Recognition of a bacterial thioredoxin family protein by a minibinder

The starting design was a minibinder of 65 residues that lay against a bacterial thioredoxin family protein, presenting its first two helices and the loop between them. All structures and binding outcomes described here were predicted by computation, and none was measured in an assay.

Target sequence: MAGRTLRWAGLGLALWVLAGAAGPAAAAPKLSQVVYITLSKACGCLMEKCQAGDQVVEKVFTGERQGLLKRIDYSTNKEAAREYIKKYRLTIPPSLLFLDDQGNLLWRADGDVDYDAVLAKLKELGV

Starting binder sequence: DDFERYRRIYLTAYRLRHDPGARKFHRELIADLISDEAARAAAGSERGARALAMLLRYYHDLFLQ

From the binder's first helix, I9, T12 and L16 lined a target loop at T91 and I92. From the second helix, F25 sat among target residues Y74, I85, I92 and P93, while H26 hydrogen-bonded to the backbone of target T91. The turn between the helices met the target near C43 and L46. Farther along the second helix, binder residues E28, D32 and D36 formed salt bridges with the target's K78, R82 and K86, respectively. Each candidate was made from, and compared with, the best design at the time, called the parent.

The first candidate, G21I, was predicted to be a large loss for binding. In the parent, this glycine near the start of the second helix only grazed target residues K41, A42, C43 and L46. With isoleucine there, the binder could not be placed on the target with confidence. Glycine has only a hydrogen for a side chain, so its sparse contacts may have marked a close approach with little room for a branched group.

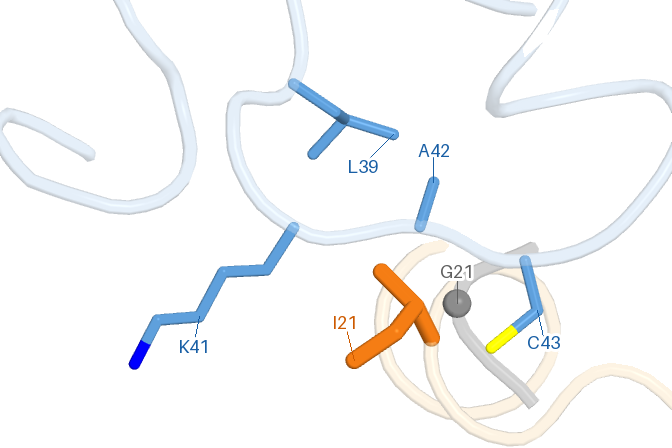
G21I near target residues L39, K41, A42 and C43, with the old side chain in gray, the new one in orange and the target's residues in blue. Here and below, any dashes link polar atoms that lie close in one sampled model; the text counts only contacts that most of the models share.

In silico, the affinity of the F25L candidate fell far below that of the parent. The phenylalanine had reached from the second helix into a largely nonpolar patch formed by target Y74, I85, I92 and P93, and the leucine variant gave no reliable bound structure. Leucine is also hydrophobic, but it is smaller and lacks a flat ring, so it probably could not span the same surfaces.

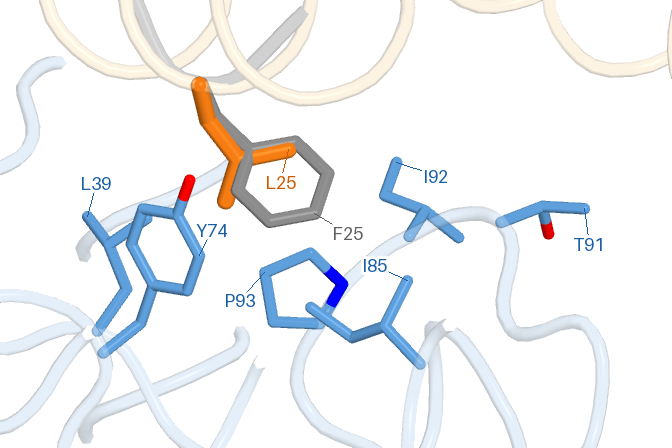
F25L among target residues Y74, I85, I92 and P93.

Modelling suggested that E28R hindered recognition of the target, plainly but less severely than the preceding mutations. This second-helix glutamate had hydrogen-bonded to target Y74 and lain against target K78, forming a salt bridge with it. The variant's position on the target was uncertain. A likely explanation was that the charge reversal replaced an attraction to the lysine with a repulsion and also removed the hydrogen-bond acceptor for the tyrosine.

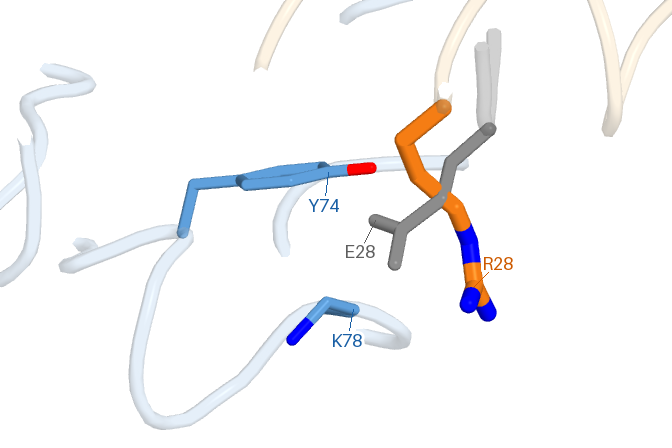
E28R beside target residues Y74 and K78.

For I9S, the computed consequence for complex formation was a large loss. Isoleucine at this first-helix position had rested against target T91, and no dependable arrangement emerged with serine. Although threonine is polar, it offers a methyl group for nonpolar packing, and a short hydroxyl side chain would be a poor substitute for isoleucine in covering it.

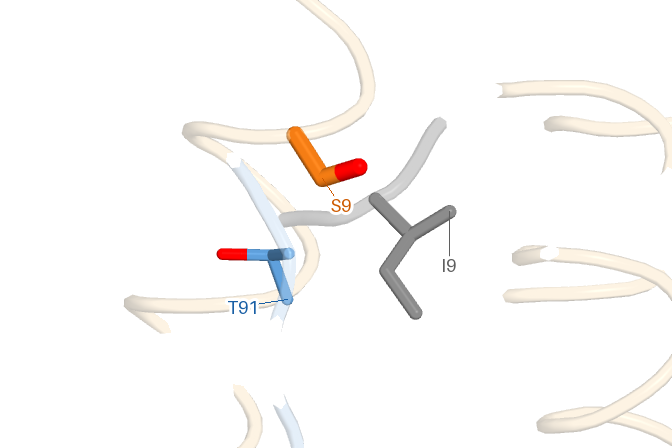
I9S next to target residue T91.

A22R amounted to a heavy loss in predicted binding. The alanine, early in the second helix, had set its methyl group against target L46, whereas the arginine variant had no well-defined bound position. A long, charged side chain was presumably hard to accommodate where the helix came so near a hydrophobic residue.

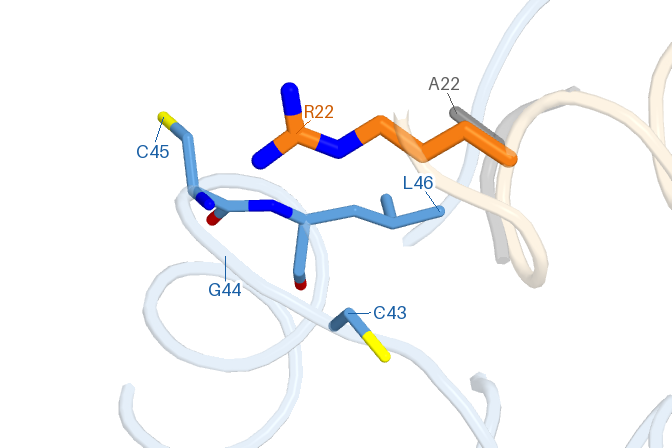
A22R near target residues C43, G44, C45 and L46.

The calculated affinity of the F25A candidate declined steeply relative to the parent. Alanine removed the whole ring that had touched target Y74, I85, I92 and P93, and the complex could no longer be modelled with confidence. Together with the leucine result, this suggested that the patch needed a large side chain to fill it.

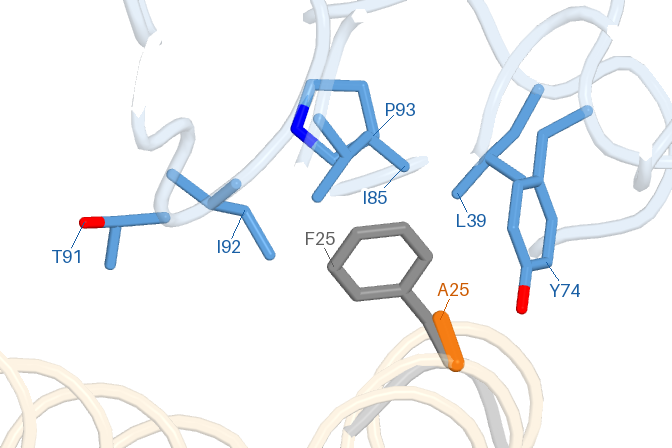
F25A, laid onto the parent's pose, with target residues Y74, I85, I92 and P93.

The model indicated that D19W greatly impaired recognition. From the loop between the binder's helices, the aspartate had touched target C43 and hydrogen-bonded to the backbone of target L46. No trustworthy placement was found for the tryptophan variant. A compact carboxylate is well suited to accepting hydrogen bonds from backbone amides, a role that the indole could not take over, and its bulk may also have crowded the turn.

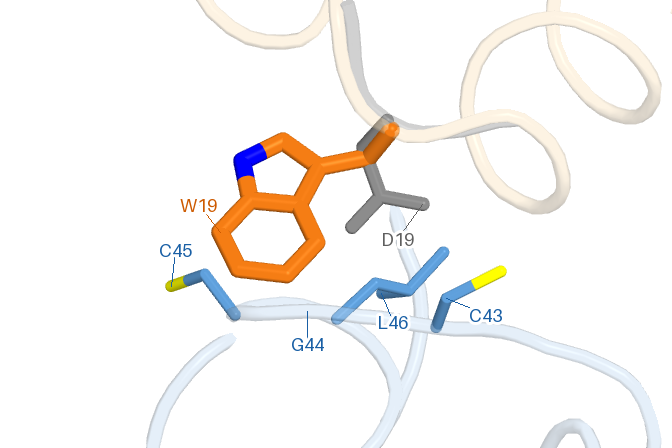
D19W, superimposed on the parent's pose, with target residues C43, G44, C45 and L46.

The predicted effect of F25I on complex formation was strongly unfavorable. In place of the ring's contacts with target Y74, I85, I92 and P93, there was no interface that could be described reliably. Isoleucine branches close to the backbone and cannot reproduce the reach of phenylalanine. Since leucine and alanine had also fared badly, the site appeared to depend on size and aromatic shape as well as hydrophobicity.

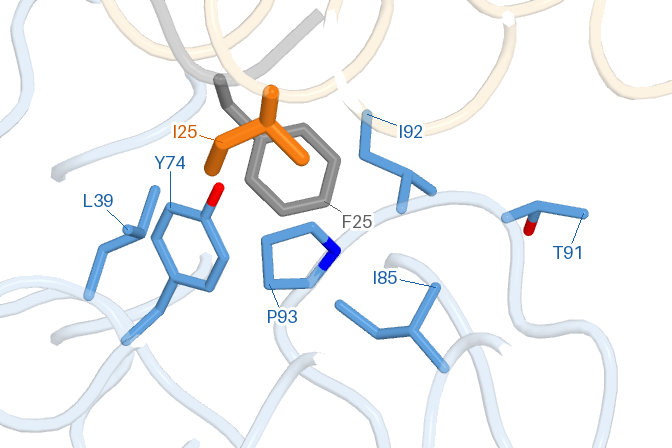
F25I amid target residues Y74, I85, I92 and P93.

G21K registered as a major loss for modelled binding. Where glycine had skirted the target's K41 to C43 stretch and L46, lysine left the binding geometry unresolved. Repulsion from target K41 may have contributed, but uncharged isoleucine had also been very damaging, which made lack of space the simpler inference.

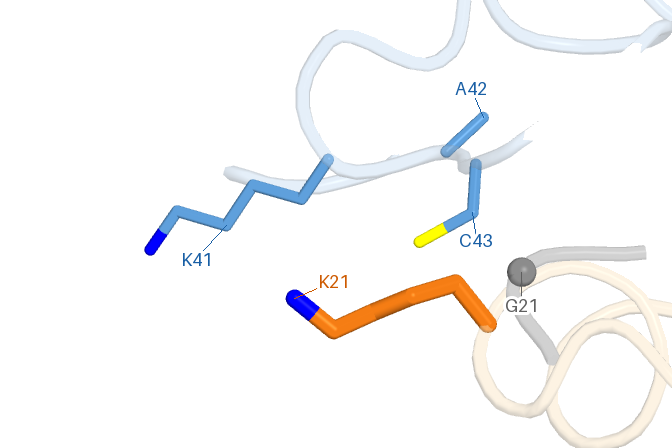
G21K beside target residues K41, A42 and C43.

In the calculations, the G21V candidate had far lower affinity than the parent. Valine was smaller than the other replacements for this lightly touching glycine, yet it too yielded no convincing complex. All three results fitted the idea that the start of the second helix needed glycine, either for clearance near target A42 and C43 or for its backbone flexibility. The starting design was still the parent.

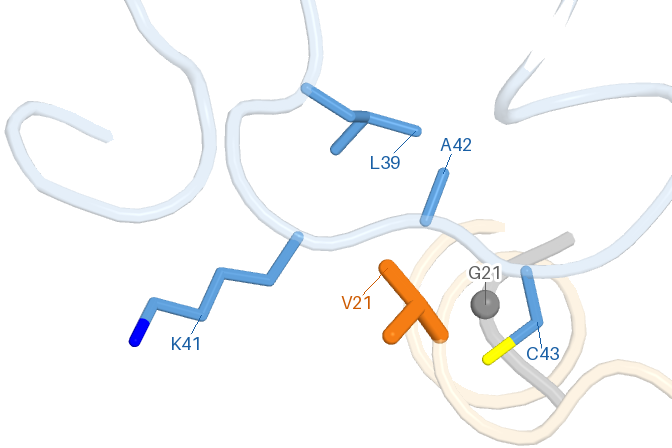
G21V near target residues L39, K41, A42 and C43.

Modelling suggested that L33F greatly enhanced recognition of the target. The leucine, in the second helix, had made no persistent contact with the target, whereas the phenylalanine lay against target K86. The methylene groups of a lysine form a nonpolar surface, and the larger ring was apparently able to reach it.

The first helix adjusted as well. Binder R5 gained packing against target K86 and a hydrogen bond to its backbone, gave up its bond to the backbone of target L90, and no longer sat near the like charge of target R89. Binder T12 acquired a hydrogen bond to target T91, while binder D2 lost its salt bridge with R89. The benefit may therefore have come partly from this resettling. L33F was carried forward in the new parent.

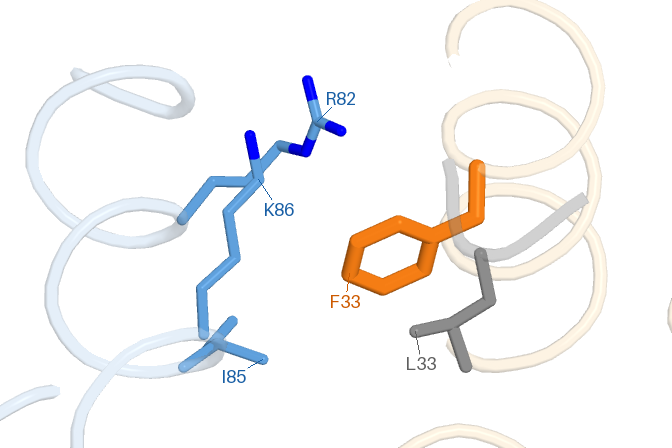
L33F with target residues R82, I85 and K86.

For L16R, the computed consequence for complex formation was a clear gain. The leucine in the first helix had rested on target I92, and arginine preserved that contact, probably through the aliphatic part of its side chain. Elsewhere, binder R8 gained a hydrogen bond to the backbone of target R89. The new arginine formed no salt bridge with the target, so its own contacts did not explain the improvement, which may have been indirect. The candidate bearing L16R/L33F became the parent.

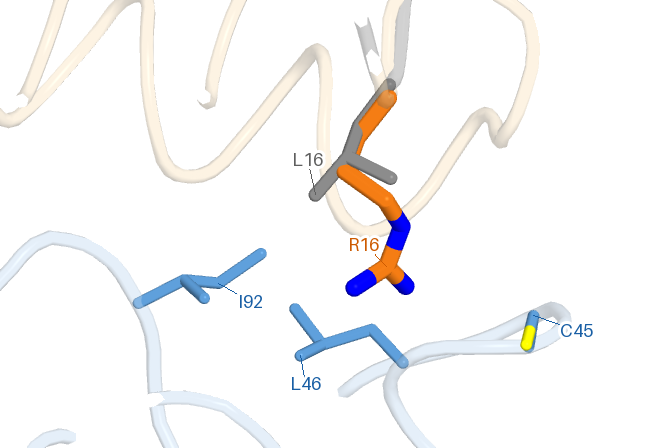
L16R near target residues C45, L46 and I92.

T12I was predicted to be a plain loss for binding. In the parent, this first-helix threonine hydrogen-bonded to target T91 and touched both T91 and I92, but isoleucine retained only the packing against T91. Binder R16 also lost contact with I92, and binder D32 lost a salt bridge that it made in the parent with target K78. Near target R89, the backbone hydrogen bond from binder D1 and the salt bridge from D2 returned, along with the close approach of positively charged R5. The threonine hydroxyl seemed to help hold the helix in register with the target loop.

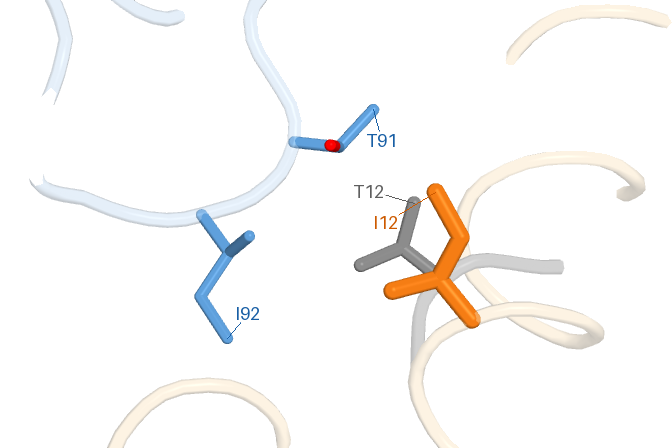
T12I against target residues T91 and I92.

In silico, the affinity of the H26Y candidate dropped sharply from that of the parent. The second-helix histidine had hydrogen-bonded to the backbone of target T91 while leaning on target I92, and with tyrosine the bound arrangement became uncertain. Tyrosine can also donate a hydrogen bond, but its hydroxyl lies farther out than a histidine nitrogen. It probably could not meet the same backbone group without displacing the helix.

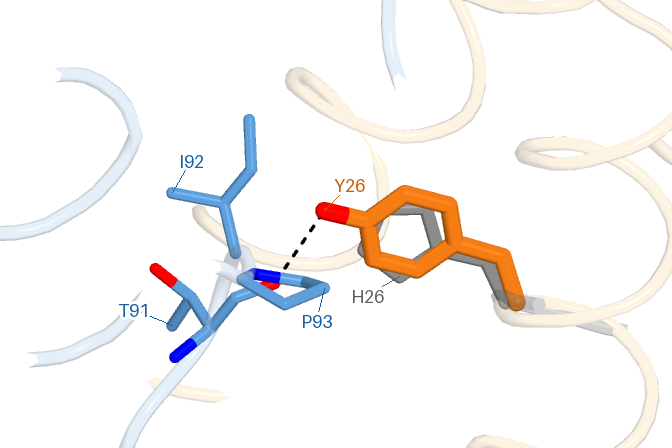
H26Y beside target residues T91, I92 and P93.

According to the model, R16A severely hindered recognition. Arginine had lain against target I92, which alanine scarcely reached. Binder R8 lost its hydrogen bond to the backbone of target R89, although it also escaped the like charge of target R108. Contacts gained by binder P20 with target C43 and by binder A22 with target L46 did not compensate. Because both leucine and arginine had reached I92, side-chain length appeared to be important at this position.

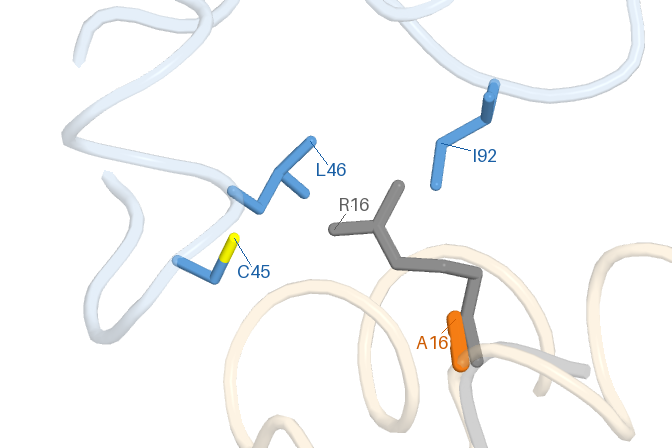
R16A with target residues C45, L46 and I92.

The expected effect of I9N on complex formation was a large loss. The isoleucine had continued to cover target T91 in the parent, and the asparagine variant could not be positioned reliably. Asparagine is closer to isoleucine in size than serine is, so the similar outcomes pointed to a need for nonpolar surface, although both replacements might also have destabilized the first helix.

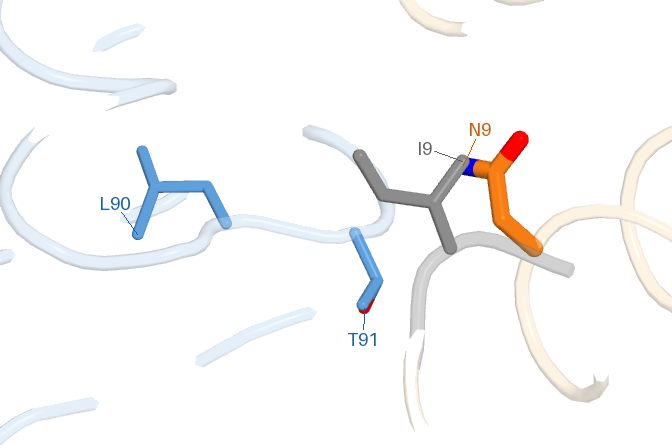
I9N near target residues L90 and T91.

The best design overall carried L16R/L33F. It was predicted to bind far better than the starting design, and its interface was modelled with confidence.

Final binder sequence: DDFERYRRIYLTAYRRRHDPGARKFHRELIADFISDEAARAAAGSERGARALAMLLRYYHDLFLQ

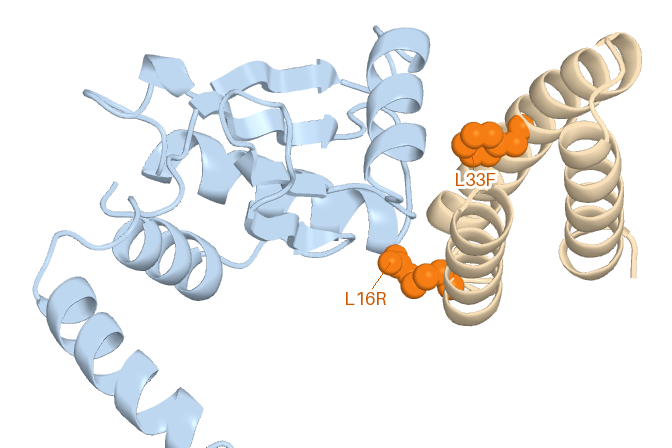
The whole final complex, with the target in pale blue, the binder in pale orange and the side chains introduced by L16R/L33F as orange spheres.

Taken together, the predictions favored a binder that enclosed the target's T91 to P93 loop between two helices. On the first helix, they favored nonpolar I9, hydrogen-bonding T12 and a side chain at position 16 long enough to reach target I92, with arginine ahead of leucine. On the second, they favored H26 for its bond to the T91 backbone and the full ring of F25, which in the final complex touched target L46, Y74, I92 and P93. Phenylalanine at binder position 33 extended the interface onto target K86.

Around this core, the predictions favored keeping binder G21 and A22 small and retaining D19, which ended up hydrogen-bonded to the backbone of target C45 and L46. Acidic residues suited the target's basic helix: in the final complex, binder D32 paired with K78 and D36 with R82, though neither aspartate was varied. Glutamate was preferred to arginine at binder position 28 in the starting design, even though it was not among the final contacts. The changes to avoid, on these predictions, were added bulk at binder positions 19, 21 and 22, polar residues at 9, loss of the hydroxyl at 12, truncation at 16, smaller aliphatic residues at 25, tyrosine at 26 and charge reversal at 28.